# Antibody substitutions against an archaeal DUF5678 protein

Our target is a DUF5678 domain-containing protein from Archaea.

Target sequence: MRENYEWFIKTDFSKYAGKWIATIGKKVVAEGDDAEAVYKEAKNKYPGKKPSLAKIPTGDTLVL

Starting antibody Fv, with VH and VL each numbered sequentially: VH: EVQLVQSGAEVKKPGASVKVSCKASGYNINFYFMHWVRQAPGQGLEWIGYIMSEFGVTTYRRKFQGRVTMTADTSTSTVYMELSSLRSEDTAVYYCARFNVLKEAYDYWGQGTLVTVSS VL: DVQVTQSPSSLSASVGDRVTITCRSSQSLVDKKNKNALSWYLHKPGKAPQLLIYEATNRASGVPDRFSGSGSGTDFTLTISSLQPEDFATYYCQQSNASPETFGQGTKVEIK

A model of the two together, with the target as the first chain:
């Protein structure tokens, strides 16, 4: 199912610029400067789930 | 049973590179962060960085940035640490260690790999 | 960086003695779950380090109950209630509340 991919490319993540985020489904559940700390926070909130990690770019990324 | 088995000792010249392997068994390496820690002769333990292979995530301590590269091969359940531009102060025993995020601790360690850098 | 400092750097003791090692952090180690991100390891030359205590007070699986951890915030203690021959080793505290991860300088426990 590509539903999460479409959500990811349509969502504005600019408030997380330069940060790591952890997602479960269509929800950002943790963010921060250290990937392991972000993953830890997500696992603590949802121990039975497997979070995804992504680093959000800094600066303007204009894709047309 | 979880085991981390590291490659054998290495002797290198200054300016060379070394690549240490850490073969994991008893768990899926995609589910855990693997850290690397070293101990120079007569010194304490020093953190180098970590990798989580599933997401291509690496983080290195600033002093190693630009000289260290961590990679993983999921098909062999093996994590690698490569340290380049070796200096005599890089002589140490290098450990891989599995980080348990819920315990916030290293619950399993490799046996260590001695890397000797001699001029 | 968060600094953790152990005391003493070394000590001599006899089998049966009570041994106390302290670890002091430059910053609070209380995490977002209100747990202390402080662990203790035993290390013998030529062997892998072994986890003894995690989250300041929890014994790892297979660790004898003569080992106990206490403290919170910035001050932590490892206690060995009755030292055994296999306990002569170097002990490290380690914080994982902030990157980079940092270790105490170690405490060598030697036979008297």
């Amino acid at each position: 199912m590509r539903e999460n991919y479409e959500w990811f490319i349509k969502t504005d993540f600019s408030k997380y610029a330069g940060k790591w985020i952890a997602t479960i489904g269509k929800k950002v559940v943790a963010e921060g400067d250290d990937a392991e700390a972000v993953y830890k926070e997500a696992k603590n909130k949802y121990p039975g789930k497997k979070p995804s990690l992504a680093k959000i770019p800094t600066g303007d990324t204009l894709v047309l | 049973e979880v085991q981390l088995v590291q490659s054998g000792a290495e002797v290198k010249k200054p300016g060379a590179s070394v690549k240490v392997s850490c073969k994991a068994s008893g768990y899926n390496i995609n589910f855990y962060f693997m850290h690397w820690v070293r101990q120079a002769p007569g010194q304490g333990l020093e953190w180098i960085g970590y990798i989580m292979s599933e997401f291509g995530v690496t983080t290195y301590r600033r002093k190693f940035q630009g000289r260290v590269t961590m990679t993983a091969d999921t098909s062999t359940s093996t994590v690698y640490m490569e340290l380049s531009s070796l200096r005599s102060e890089d002589t140490a025993v290098y450990y891989c260690a599995r980080f348990n995020v819920l315990k916030e601790a290293y619950d399993y360690w490799g046996q260590g790999t001695l890397v000797t850098v001699s001029s | 960086d968060v600094q953790v400092t152990q005391s003493p750097s070394s000590l001599s003791a006899s089998v049966g003695d009570r041994v106390t090692i302290t670890c002091r952090s430059s910053q609070s180690l209380v995490d977002k779950k209100n747990k202390n991100a402080l662990s203790w390891y035993l290390h013998k030359p030529g062997k892998a380090p072994q986890l003894l205590i995690y989250e300041a007070t929890n014994r790892a699986s297979g660790v004898p109950d003569r080992f106990s951890g206490s403290g919170s915030g910035t001050d932590f203690t490892l206690t060995i209630s009755s030292l055994q021959p296999e306990d002569f080793a170097t002990y490290y505290c380690q914080q994982s509340n902030a990157s980079p991860e940092t270790f105490g300088q170690g405490t060598k426990v030697e036979i008297k």

All the structures and binding outcomes we discuss come from computation, and none has been measured.

## Design 1: VH V57W

We begin in CDR-H2 with VH V57W, which is predicted to bind more weakly than the starting design. VH Val57 rests against Trp20 of the target. Tryptophan offers much more hydrophobic surface, but with it the complex has no reliable modelled arrangement, so we cannot describe its contacts. The large ring may simply need more room than the site allows. We keep valine.

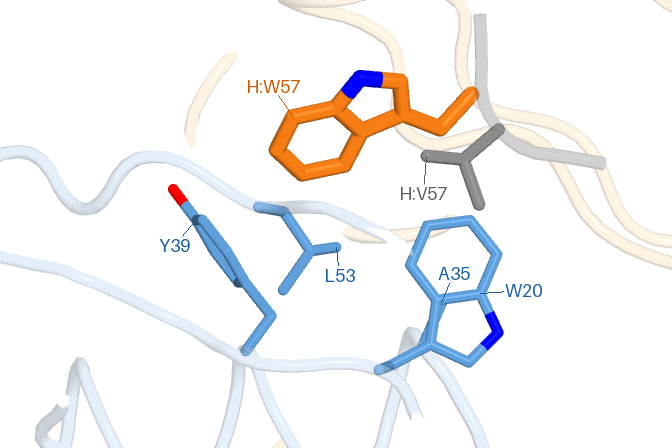
VH V57W is shown with the old side chain in gray, the new one in orange, and target Trp20, Ala35, Tyr39 and Leu53 in blue. These views use one predicted model apiece and draw its polar contacts as dashes; a bond that most other predictions lack is treated as absent in the text.

## Design 2: VH V57Y

With VH V57Y, predicted binding is again weaker than at the start. We trade the same contact with target Trp20 for another uncertain structure. Taken together, tryptophan and tyrosine suggest that this position suits a compact side chain better than a bulky aromatic one. The starting design remains the best design so far.

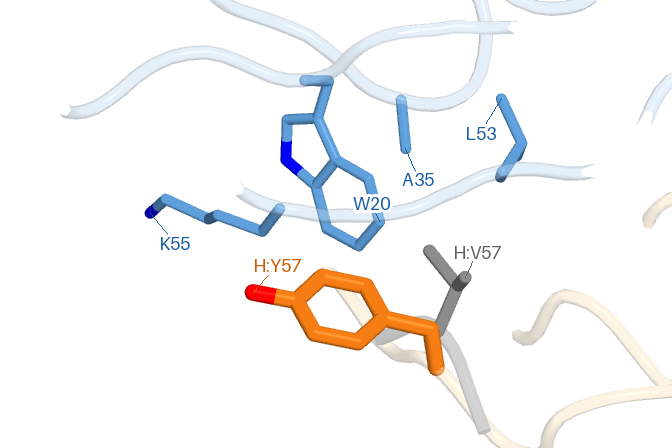
VH V57Y appears with target Trp20, Ala35, Leu53 and Lys55.

## Design 3: VL E101R

Now we reverse a charge in CDR-L3 with VL E101R, and the antibody is predicted to bind far more tightly. VL Glu101 sits near target Glu36, negative beside negative. Arginine instead forms salt bridges with target Asp34 and Glu36. Turning repulsion into attraction probably explains the gain, which comes even though VH Leu102 loses touch with target Lys43. We carry this substitution forward.

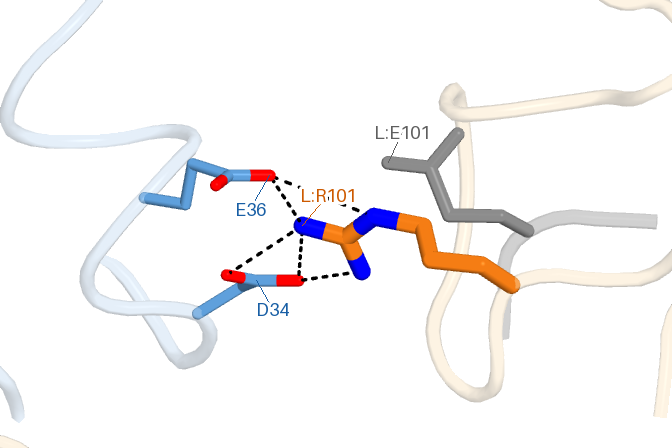
VL E101R is drawn with target Asp34 and Glu36.

## Design 4: VH F99I

In CDR-H3, VH F99I leaves predicted binding about level with the best design so far. Phenylalanine lies against target Glu36, and so does isoleucine. It seems that a branched aliphatic side chain can supply this contact as well as a ring can. We stay with phenylalanine.

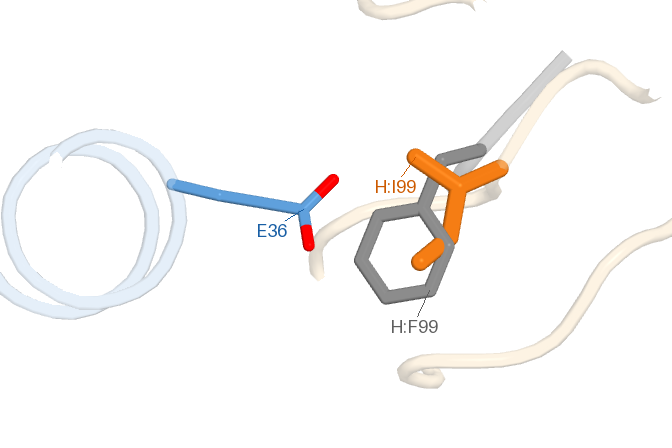
Here is VH F99I with target Glu36.

## Design 5: VL D31Y

Next comes VL D31Y in CDR-L1, and predicted binding is much weaker. In the best design so far, VL Asp31 makes a salt bridge with target Lys40. Tyrosine is neutral and much larger, and the variant cannot be placed on the target with confidence. The lost charge is a likely cause, although we cannot separate it from the added bulk. Aspartate stays.

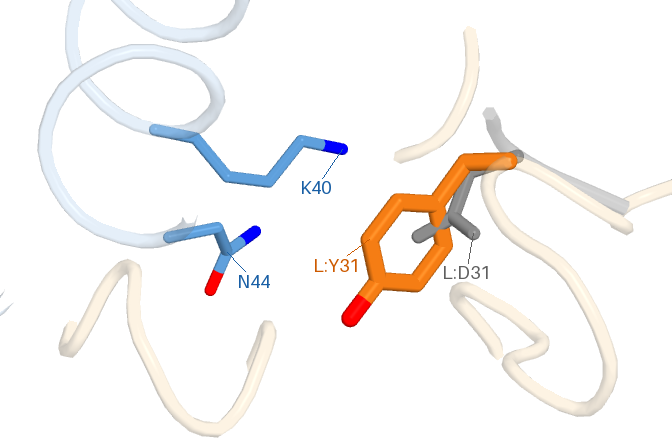
VL D31Y is shown with target Lys40 and Asn44.

## Design 6: VH Y50F

VH Y50F removes a hydroxyl from CDR-H2, and this design is predicted to bind more weakly. VH Tyr50 hydrogen-bonds to target Asp34 and to the backbone of target Ala35 and Glu36, where a loop leads into a helix. Phenylalanine preserves the ring's contact with Glu36 but makes none of those bonds. We can reasonably infer that the hydroxyl matters, and we retain tyrosine.

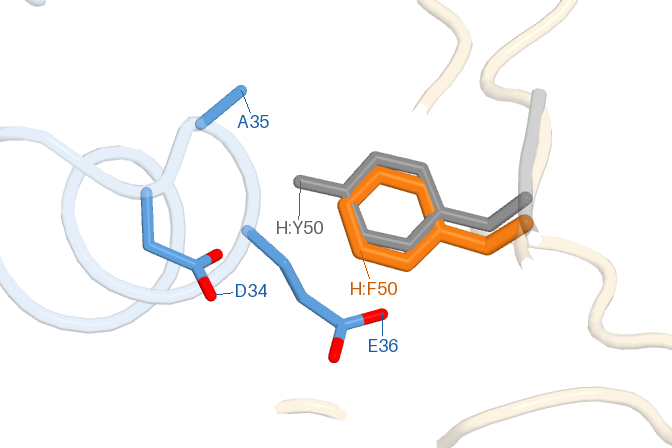
This view shows VH Y50F with target Asp34, Ala35 and Glu36.

## Design 7: VH F33Y

What about adding a hydroxyl? With VH F33Y in CDR-H1, predicted binding is far weaker. VH Phe33 nestles against Glu36 and Tyr39 on the target helix, whereas the tyrosine variant gives no dependable structure. Perhaps the hydroxyl crowds its neighbours, or is buried without a hydrogen-bond partner. We leave this substitution behind.

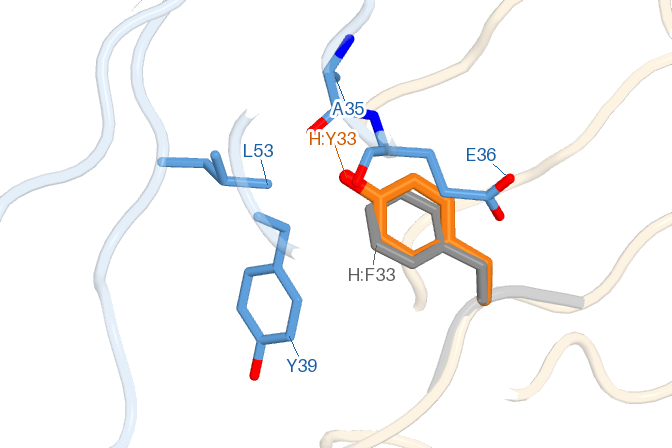
VH F33Y is laid onto the earlier design's pose, with target Ala35, Glu36, Tyr39 and Leu53.

## Design 8: VL K33F

Back in CDR-L1, VL K33F is predicted to bind more tightly. VL Lys33 touches target Asn44 but makes no salt bridge, so its charge has no evident partner on the target. Phenylalanine keeps that contact and also lies against target Glu41. A broad, rigid ring plausibly covers this stretch of helix better than a flexible lysine does. The best design so far now carries VL K33F + E101R.

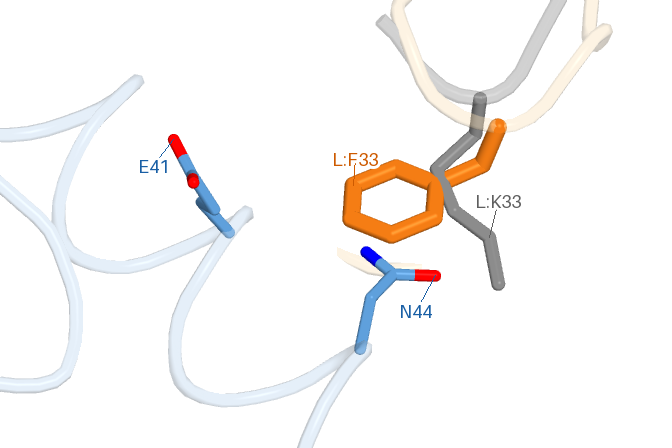
VL K33F appears with target Glu41 and Asn44.

## Design 9: VH F31D

VH F31D brings a negative charge into CDR-H1, with little change in predicted binding. The phenylalanine ring leans on Lys50, in a target loop, and aspartate replaces that contact with a salt bridge. Elsewhere, VH Asn30 gains a backbone hydrogen bond to the same lysine, and VH Leu102 meets target Asn44.

Why do these additions bring no benefit? Charged groups must shed some water to pair, and that cost, along with the lost ring contact, may cancel the gains. We keep phenylalanine.

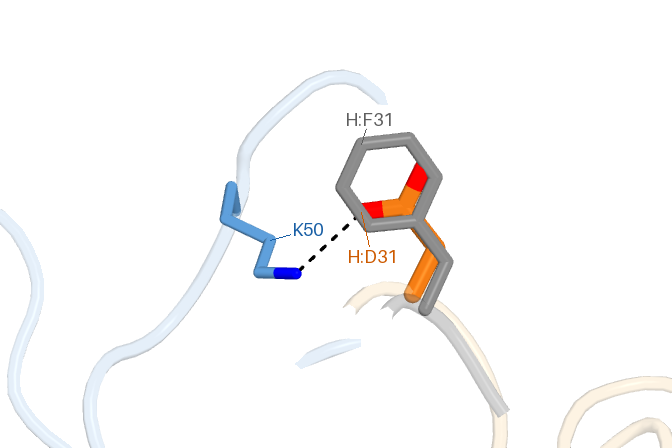
VH F31D is drawn with target Lys50.

## Design 10: VH N30G

One position earlier in CDR-H1, VH N30G is predicted to bind about as tightly as the best design so far. In that design, VH Asn30 only grazes target Lys50, and glycine makes no consistent contact with the target. The side chain apparently contributes little, so there is little to lose. Asparagine remains.

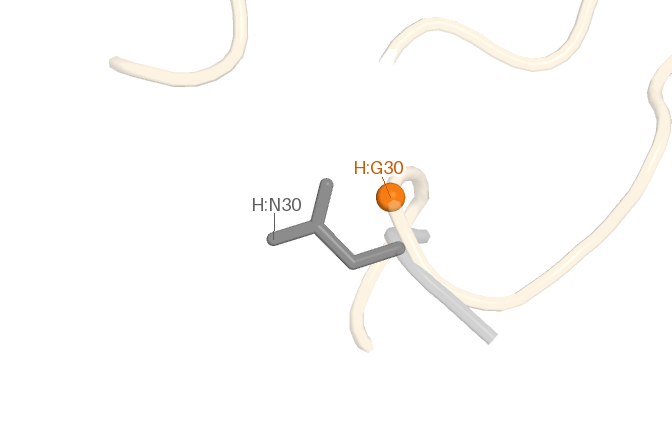
VH N30G is shown with no target residue near enough to draw.

## Design 11: VL R101L

We return to CDR-L3 with VL R101L, and predicted binding is much weaker. The salt bridges to target Asp34 and Glu36 disappear, and leucine finds no lasting contact. VH Tyr50 also loses its hydrogen bond to the backbone of target Ala35. New contacts, from VH Val57 to target Ala35 and from VH Leu102 to target Asn44, evidently do not compensate.

Leucine is neutral, so it avoids the original glutamate's repulsion too. This suggests that arginine's attraction to the acidic patch has value of its own. We keep arginine.

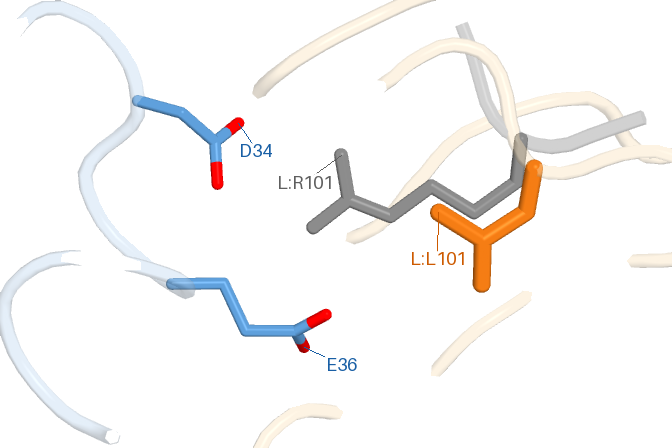
Here is VL R101L with target Asp34 and Glu36.

## Design 12: VH E104S

With VH E104S in CDR-H3, predicted binding is stronger. VH Glu104 lies along target Lys40 and forms a salt bridge with it, while serine makes a hydrogen bond to that lysine. VH Asn30 also gains a backbone hydrogen bond to target Lys50, and VH Leu102 reaches target Asn44.

Those same additions appear in design 9 without a net benefit, so the contacts do not fully explain this result. One possibility is that VL Asp31 already answers the charge of target Lys40, making a small neutral partner less costly to bury than another acid. Serine joins the best design so far.

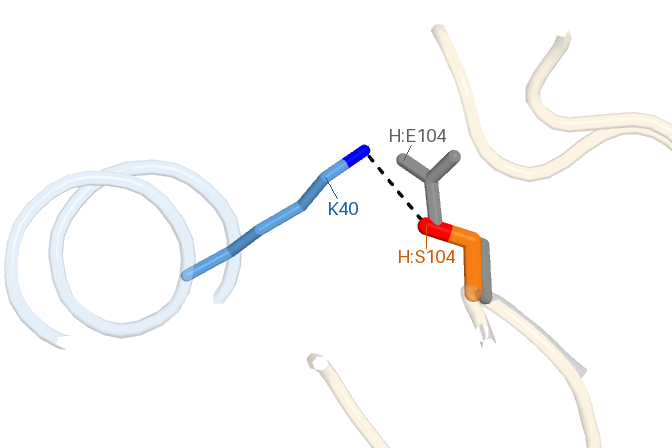
VH E104S is shown with target Lys40.

## Design 13: VH M52T

VH M52T, in CDR-H2, is predicted to bind far more weakly. Methionine extends to the ring of target Tyr39, but the shorter, more polar threonine has no persistent contact with the target. The backbone hydrogen bond between VH Asn30 and target Lys50 goes as well. This position appears to need hydrophobic reach, and we retain methionine.

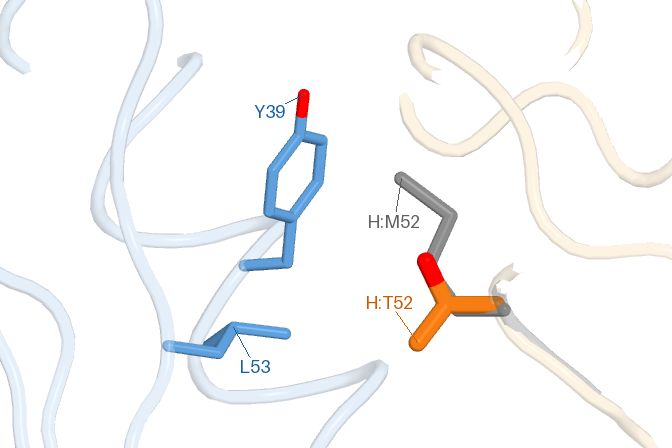
This view shows VH M52T with target Tyr39 and Leu53.

## Design 14: VH F33M

For VH F33M in CDR-H1, predicted binding is much weaker. By this point VH Phe33 touches target Ala35 as well as Glu36 and Tyr39. Methionine keeps the latter contacts but misses Ala35, and VH Tyr50 loses its hydrogen bond to that residue's backbone, although VH Met52 gains contact with target Leu53.

Recall that tyrosine also fares badly here. The site seems to favor phenylalanine's particular shape, flat and rigid with no polar tip, so that residue stays.

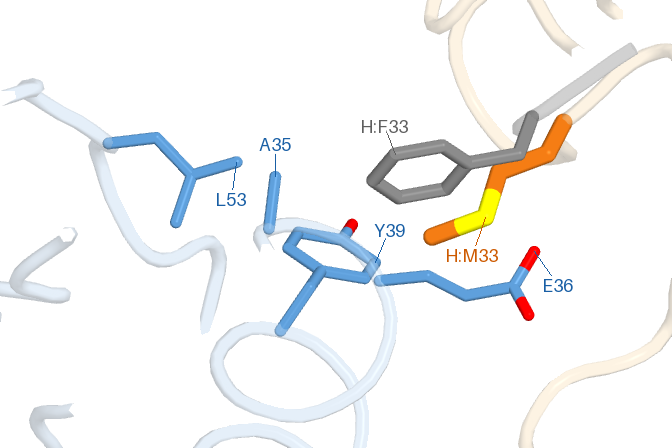
VH F33M appears with target Ala35, Glu36, Tyr39 and Leu53.

## Design 15: VH F31L

In the same loop, VH F31L leaves predicted binding essentially unchanged. Leucine rests against target Lys50 as phenylalanine does, though VH Asn30 loses its backbone hydrogen bond to that lysine. With aromatic, aliphatic and acidic side chains all faring alike, this looks like a tolerant position. We do not carry the substitution forward.

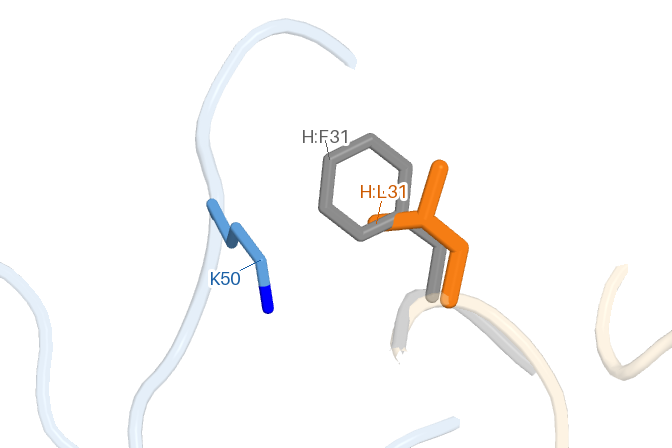
VH F31L is drawn with target Lys50.

## The best design overall

The best of the series is design 12, which combines VH E104S with VL K33F + E101R. It is predicted to bind far more tightly than the starting antibody, and confidence in its modelled interface is moderate.

Its sequence: VH: EVQLVQSGAEVKKPGASVKVSCKASGYNINFYFMHWVRQAPGQGLEWIGYIMSEFGVTTYRRKFQGRVTMTADTSTSTVYMELSSLRSEDTAVYYCARFNVLKSAYDYWGQGTLVTVSS VL: DVQVTQSPSSLSASVGDRVTITCRSSQSLVDKFNKNALSWYLHKPGKAPQLLIYEATNRASGVPDRFSGSGSGTDFTLTISSLQPEDFATYYCQQSNASPRTFGQGTKVEIK

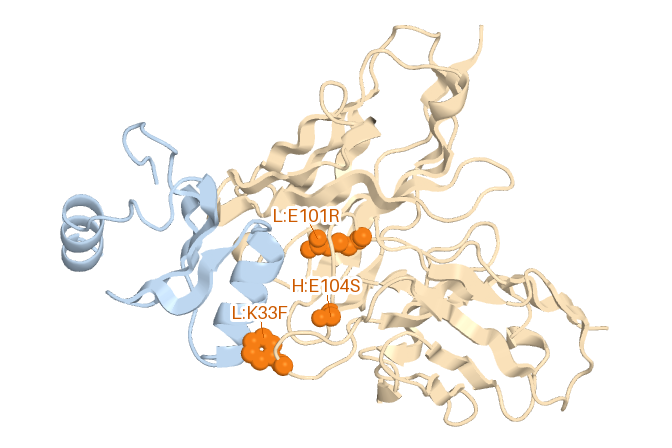
The whole final complex is shown with the target in pale blue, the antibody in pale orange, and the side chains that differ from the start as orange spheres.

## What this target wants from a binder

The predictions favor, first, polar partners for the target's acidic Asp34 and Glu36. VL Arg101 supplies positive charge, and VH Tyr50 supplies a hydrogen-bonding hydroxyl. VH His35 also hydrogen-bonds to target Glu36, although no design tests it.

They also favor a close hydrophobic fit: phenylalanine at VH 33 against target Ala35, Glu36 and Tyr39, a long methionine at VH 52 against Tyr39, and a compact valine at VH 57 against target Trp20. Farther along the helix, they pair target Lys40 with the acidic VL Asp31 and the small, polar VH Ser104, and cover target Glu41 and Asn44 with the ring of VL Phe33.

VH positions 30, 31 and 99 tolerate the substitutions tried. Elsewhere, the predictions advise against glutamate or leucine at VL 101, tyrosine at VL 31, large aromatics at VH 57, a short polar residue at VH 52, removing the hydroxyl of VH Tyr50, or altering the ring of VH Phe33.